The target is a WbuC family cupin fold metalloprotein from Pseudoalteromonas.

Target sequence: MKQPHSATSAGAQYIQAPIIQLSTKHLAELKTLAANAHNGRFRYCLHESHEAAIQEMIICLHGMSYFPPHRHPTGVVESYHMIEGQMDVFTFDDAGNIIGKTALAPIHASDENKVFFHKVTSPCYHTVVPRSEYVIYHEVLTGPWVPDYTSQTAPFSPAPEDRAAVDKFIRELNEFRV

Starting minibinder: NIDPNDPEEVKDTVNELVERVMNEHEPDLKHFDRDFLEKILRKVGKRAVKLGITDRQELIELLEEQLELEMFGGF

The two are predicted to dock like this:
């Protein structure tokens, strides 16, 4: 029920309170926000600001979006804990060759081939591809968040505005076989 | 739609849309280098028009997505 301090609609909303608790009602609300977002993506930010030492979010993806491959610098760690749906994580070498593909699903979707938790402890280029209509996951990463530093877009990453290059890249990910 | 062959119209429209997007998200920008973000968005907007994205609403959505990528972690 309690509404967080609202940052306006850049695909995120801050929840700021001395104690933060989330239920399935929040997940339903987040799905609605993601489905209404033009890029199908919405976050509840649980950290106080981008300056916080811990950046923590509940993220919902609806449908397909292009997420430019990126890495984090040494000293920044990042983890994903799946709450709902499925997505693949792709990892890349410095030249942009796919070197890994990992299926992520919530813990209750028990499968030797699908993990519910993914953590990056050193720089590694990666991106995600949703594999269900909705994906919800909890993300934690080392702050502070600094534009153009905390996330370092891969040089092989198509610019988002270059739709032909993006479509080709997404097709390559979709066609990749382990 | 803007005329991609009119450099002055492209510059003026991209600047207008960037300012609109930045102002709409001003509470989120409190601790960011605004000039740096505007520079990035202008570059993206001009390149988008060069690549044939001439619809104003489509440009706004692209700029908002780019701003989101700069302001927040996650996918």
């Amino acid at each position: 029920m309690k509404q967080p301090h609202s940052a306006t609609s850049a695909g995120a909303q801050y929840i700021q309170a001395p104690i933060i608790q989330l239920s399935t009602k929040h997940l339903a609300e987040l799905k609605t926000l993601a489905a209404n977002a033009h890029n199908g993506r919405f976050r509840y930010c649980l950290h106080e600001s981008h300056e916080a030492a811990i950046q923590e979010m509940i993220i919902c993806l609806h449908g397909m979006s292009y997420f430019p491959p990126h890495r984090h610098p040494t000293g920044v760690v990042e983890s994903y804990h799946m709450i709902e749906g499925q997505m693949d994580v792709f990892t890349f070498d410095d030249a942009g060759n796919i070197i890994g593909k990992t299926a992520l699903a919530p813990i209750h979707a028990s499968d030797e081939n699908k993990v519910f938790f993914h953590k990056v402890t050193s720089p590694c280029y990666h991106t995600v591809v949703p594999r269900s209509e909705y994906v919800i996951y909890h993300e934690v990463l080392t702050g502070p968040w600094v534009p153009d530093y905390t996330s370092q877009t891969a040089p092989f990453s198509p610019a988002p505005e270059d739709r032909a290059a993006v479509d080709k890249f997404i097709r390559e990910l979709n066609e990749f076989r382990v | 739609n803007i005329d991609p062959n009119d450099p002055e119209e492209v510059k003026d429209t991209v600047n207008e849309l960037v300012e609109r997007v930045m102002n709409e998200h001003e509470p989120d920008l409190k601790h960011f280098d605004r000039d740096f973000l505007e520079k990035i968005l202008r570059k993206v907007g001009k390149r988008a028009v060069k690549l044939g994205i001439t619809d104003r609403q489509e440009l706004i959505e692209l700029l908002e997505e780019q701003l989101e990528l700069e302001m927040f972690g996650g996918f």

All structures and changes in binding described here are predictions, not measurements.

As long as E68->R and F75->L are included, the binder is predicted to fall far short of the template (the best design so far, here the starting one). In the template, binder E68 on helix 3 forms salt bridges with target R41 and R43, while the C-terminal F75 occupies a pocket lined by target F67, H70, Y80 and V128. The mutant cannot be placed reliably. Repulsion between arginines is a plausible cause, though neither mutation is isolated.

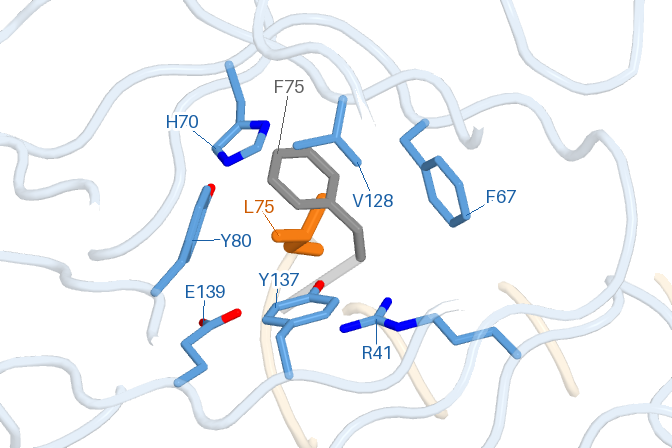
F75->L near target F67, H70 and Y80, with the old side chain gray, the new one orange and target residues blue. In every panel, a dashed line is a polar contact in that particular model; some don't hold up in repeat predictions, and the text doesn't count them.

Once F72->I and F75->W are made, the binder is expected to grip the target more loosely than the template does. F72, in the binder's tail, normally rests against target A12, Y14, R43 and C45. The mutant's pose is uncertain; isoleucine may cover less of that patch, or tryptophan may overfill the pocket.

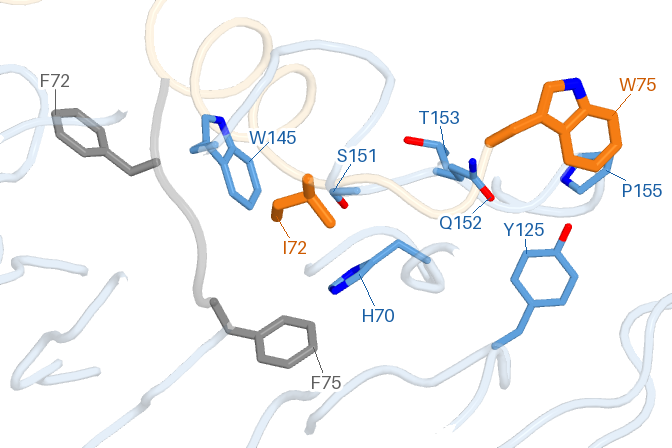
F75->W and F72->I laid onto the template's pose, near target H70, Y125 and W145.

With H31->I, L37->K and E58->R, the binder's modelled hold loosens sharply. Binder H31 had met target H50 and E51 from a loop, L37 had grazed target P147, and E58 had paired with target R163. No dependable pose emerges, but reversing the charge opposite that arginine may contribute.

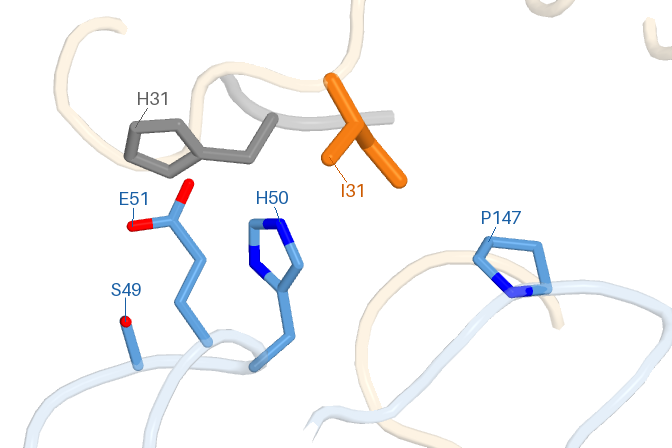
H31->I beside target H50, E51 and P147.

Per the model, E58->D, L62->W and G73->Q together probably impair recognition severely. They alter the binder's acid facing target R163, a leucine lying against target E161, and a tail glycine whose backbone bonds to target R43. The larger side chains may not fit, although the mutant's placement is too uncertain to tell.

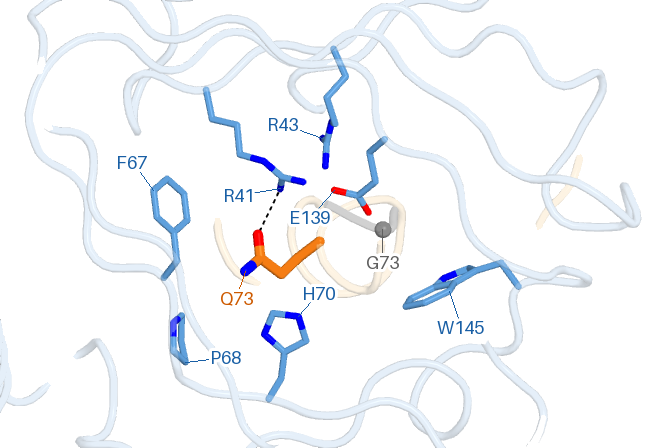
G73->Q among target R41, R43 and W145.

Predicted binding, given F75->G, rises. The ring's packing in the pocket disappears, but the binder's terminal backbone, formerly hydrogen-bonded to target Y137, now also reaches Y80 and E139. Removing the side chain apparently lets the chain end settle among these polar groups. This mutant becomes the template.

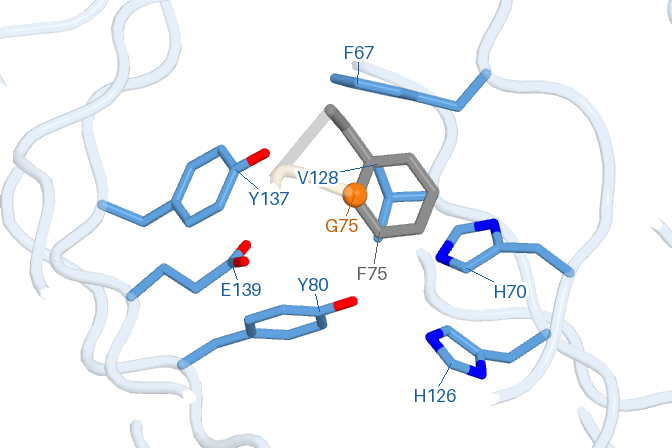
F75->G among target Y80, Y137 and E139.

As long as it carries L51->K and L62->K, the binder is predicted to underperform the template by a wide margin. These leucines, on helices 2 and 3, lie against the target loop spanning P160 to D162. Lysines might seem suited to that acidic loop, yet no reliable pose results, perhaps because the leucines also help hold the binder's helices together.

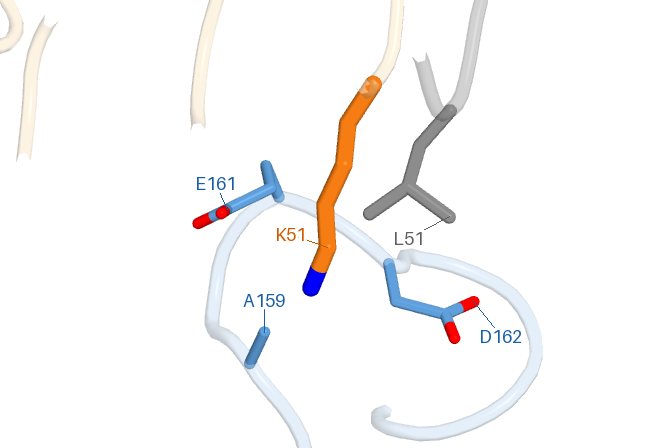
L51->K beside target A159, E161 and D162.

Once H31->G and E61->N are made, the modelled grip is tighter than the template's. Binder G31 gives up a backbone hydrogen bond to target H50 and only brushes it. Binder N61 still leans on target H38, without the glutamate's hydrogen bond. These contacts do not explain the gain. Both mutations are carried forward.

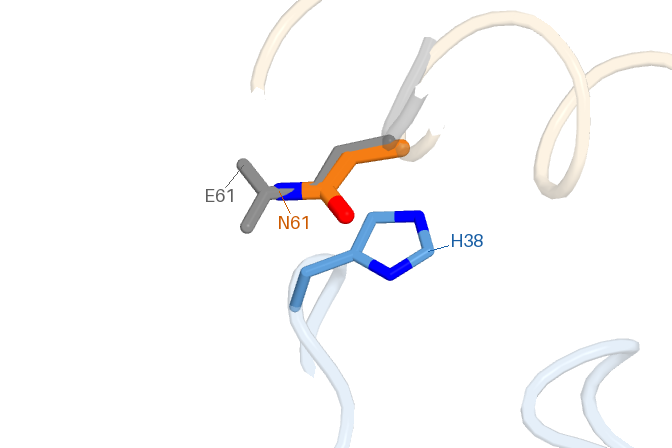
E61->N beside target H38.

With E68->F and G75->L, the predicted hold loosens greatly. Binder F68 lies along target A10 to A12, but loses the salt bridges to R41 and R43 and the hydrogen bond to N39. Binder L75 packs into the pocket and bonds to target H70, giving up the backbone bonds to Y80, Y137 and E139. Both trade polar pairing for nonpolar contact, so either could be costly.

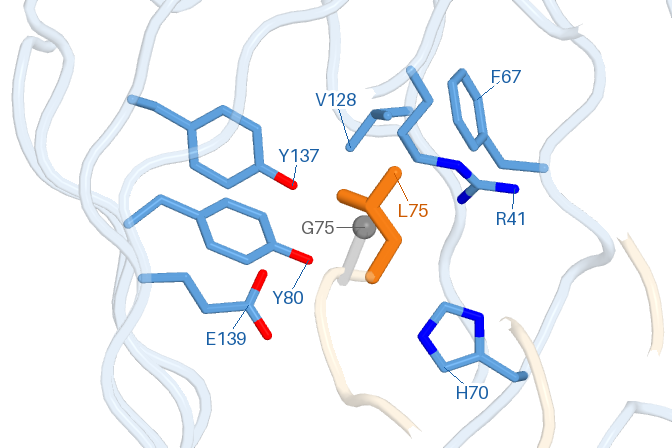
G75->L among target F67, H70, V128 and Y137.

Per the model, I40->K, L62->T and E65->N together probably enhance recognition. Binder position 40 on helix 2, previously without a steady contact, gains a salt bridge to target D148. Binder N65 replaces a salt bridge to target R41 with hydrogen bonds to N39 and R41, while binder T62 largely lets go of target E161. The new polar pairs may outweigh the lost packing, and all three mutations enter the template.

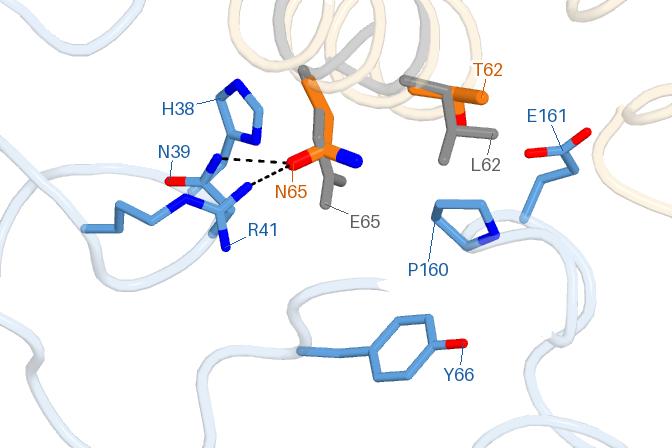
E65->N and L62->T near target N39, R41 and E161.

Computed binding, given R47->I and G75->L, drops steeply. Binder position 47 loses its salt bridge to target E161. The terminal leucine again gains packing at the expense of backbone bonds to target Y80 and E139, and binder G74 also releases E139. This fits a preference for glycine at the terminus, though the lost charge may matter too.

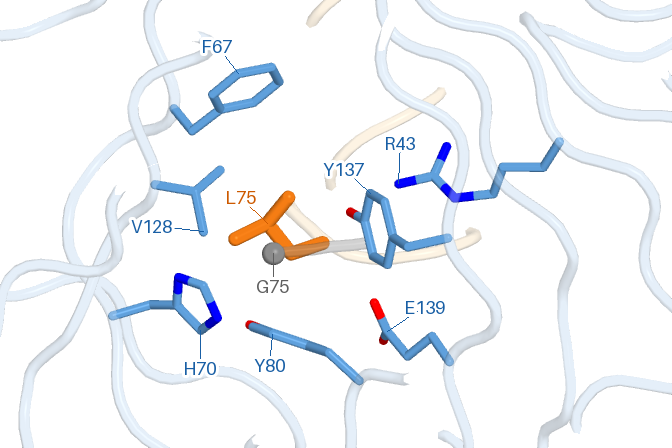
G75->L among target F67, H70, Y80 and E139.

As long as F72->I is the only mutation, the binder is expected to track the template closely. Isoleucine keeps the contact with target R43 but not those with A12, Y14 and C45, and binder G75 gains a backbone bond to target H70. The ring seems dispensable, which points to tryptophan as the likelier problem in the earlier pairing with F75->W. The template keeps F72.

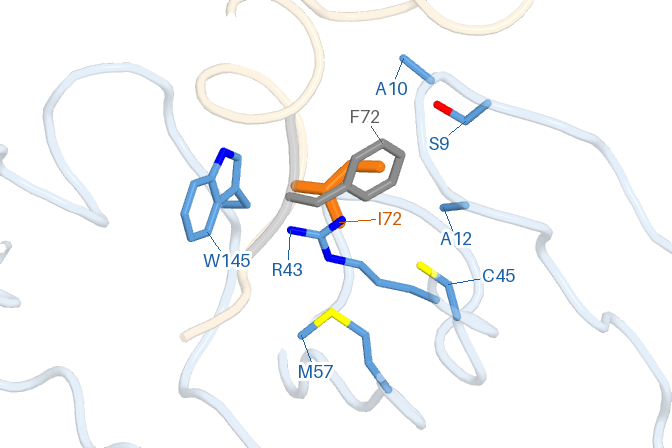
F72->I near target A12, R43 and C45.

Once N61->E and M71->E are made, the binder is predicted to grip more loosely than the template. Binder position 61 touches target H38 either way. Binder E71 gains a backbone bond to target W145, which methionine only skimmed, but binder G74 and G75 both lose theirs to target E139. A shifted tail may account for the decline.

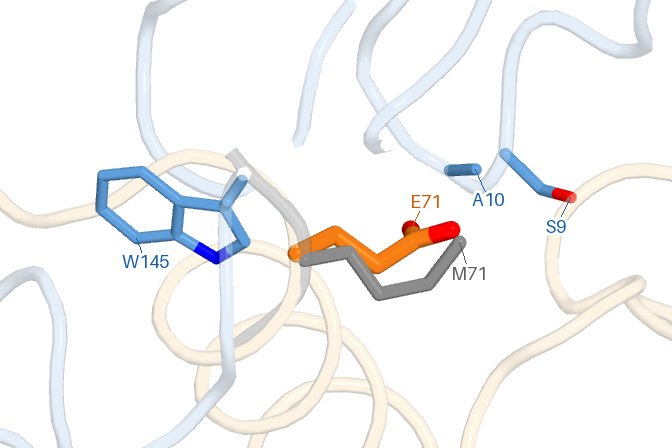
M71->E near target S9, A10 and W145.

With M71->G, the modelled hold is essentially unchanged. A glancing contact with target W145 gives way to a backbone bond to target H50, and binder F32 now meets W145. The methionine side chain appears to add little, though it stays in the template.

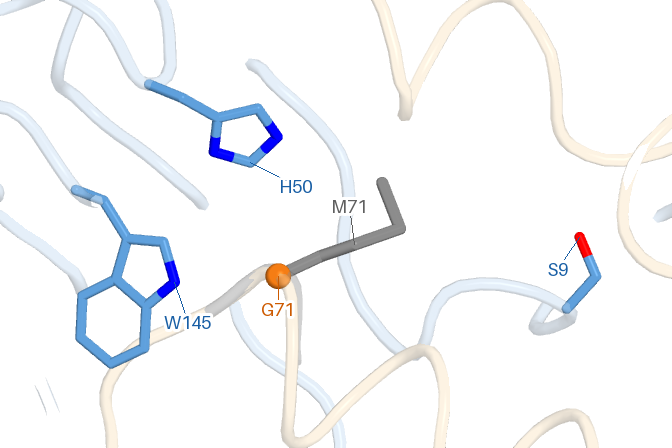
M71->G near target S9, H50 and W145.

Per the model, F72->G probably impairs recognition. Glycine leaves the target patch around A12, Y14 and C45 uncovered and scarcely reaches R43. That arginine also loses its packing with binder E68 and its bond to the backbone of binder G73. Since isoleucine is tolerated, the position seems to need enough bulk to support target R43.

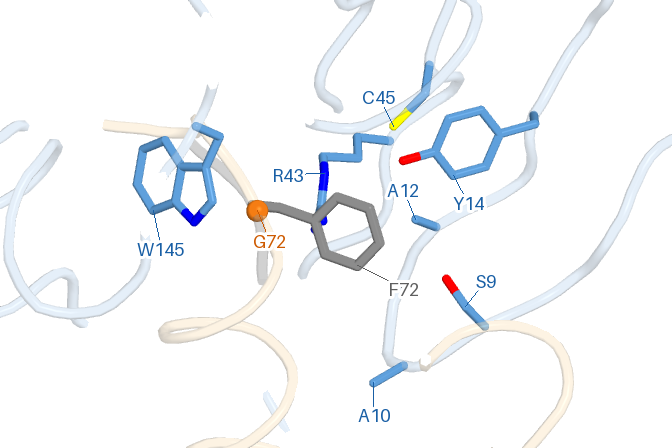
F72->G near target A12, Y14, R43 and C45.

Predicted binding, given N65->E, F72->L and G75->N, drops. Binder E65 returns to a salt bridge with target R41 in place of the amide's hydrogen bonds, and binder L72 still reaches target A12 and R43. Binder N75 bonds to target H70 and S151 instead of Y80 and E139. The displaced terminus is a plausible cause, but the mutations cannot be separated.

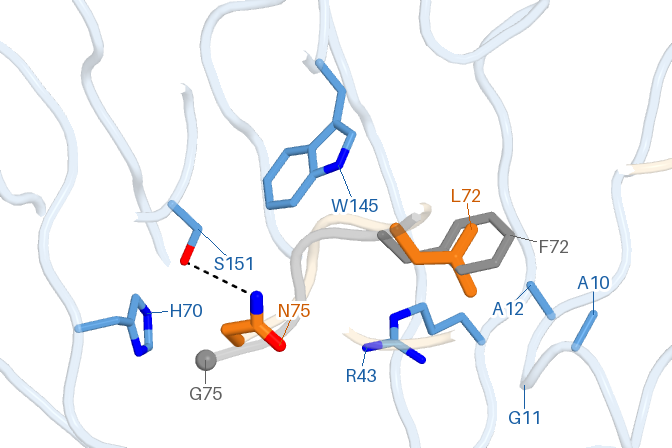
G75->N and F72->L near target A12, R43, H70 and S151.

The best design overall carries H31->G, I40->K, E61->N, L62->T, E65->N and F75->G, and is predicted to bind far better than the start, with a confidently modelled interface.

Final sequence: NIDPNDPEEVKDTVNELVERVMNEHEPDLKGFDRDFLEKKLRKVGKRAVKLGITDRQELINTLENQLELEMFGGG

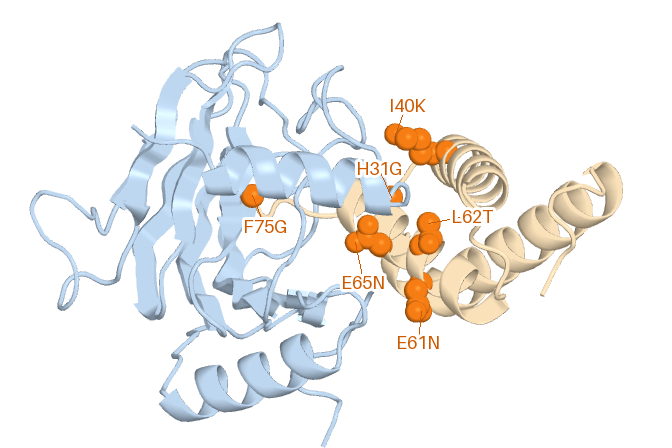
The final complex, with the target pale blue, the binder pale orange and side chains that differ from the start as orange spheres.

The predictions favor a binder ending in glycines at 73 to 75, whose backbone bonds to target R43, Y80 and E139. Just before them, position 72 wants a sizeable hydrophobic side chain, phenylalanine or isoleucine, against target R43, whereas position 71 tolerates glycine. Single mutations support the preferences at 71, 72 and 75.

The remaining evidence comes from combined mutations. It favors complementary charges: binder E68 facing target R41 and R43, binder R47 facing target E161, and binder K40 facing target D148. It also favors asparagines at binder 61 and 65 beside target H38, N39 and R41, and leucine at binder 51 against target E161 and D162. The predictions argue against adding a side chain at 75 or stripping it from 72 and, less certainly, against reversing the charges at 58 or 68, placing lysines at 51 and 62, or adding bulk at 62 and 73.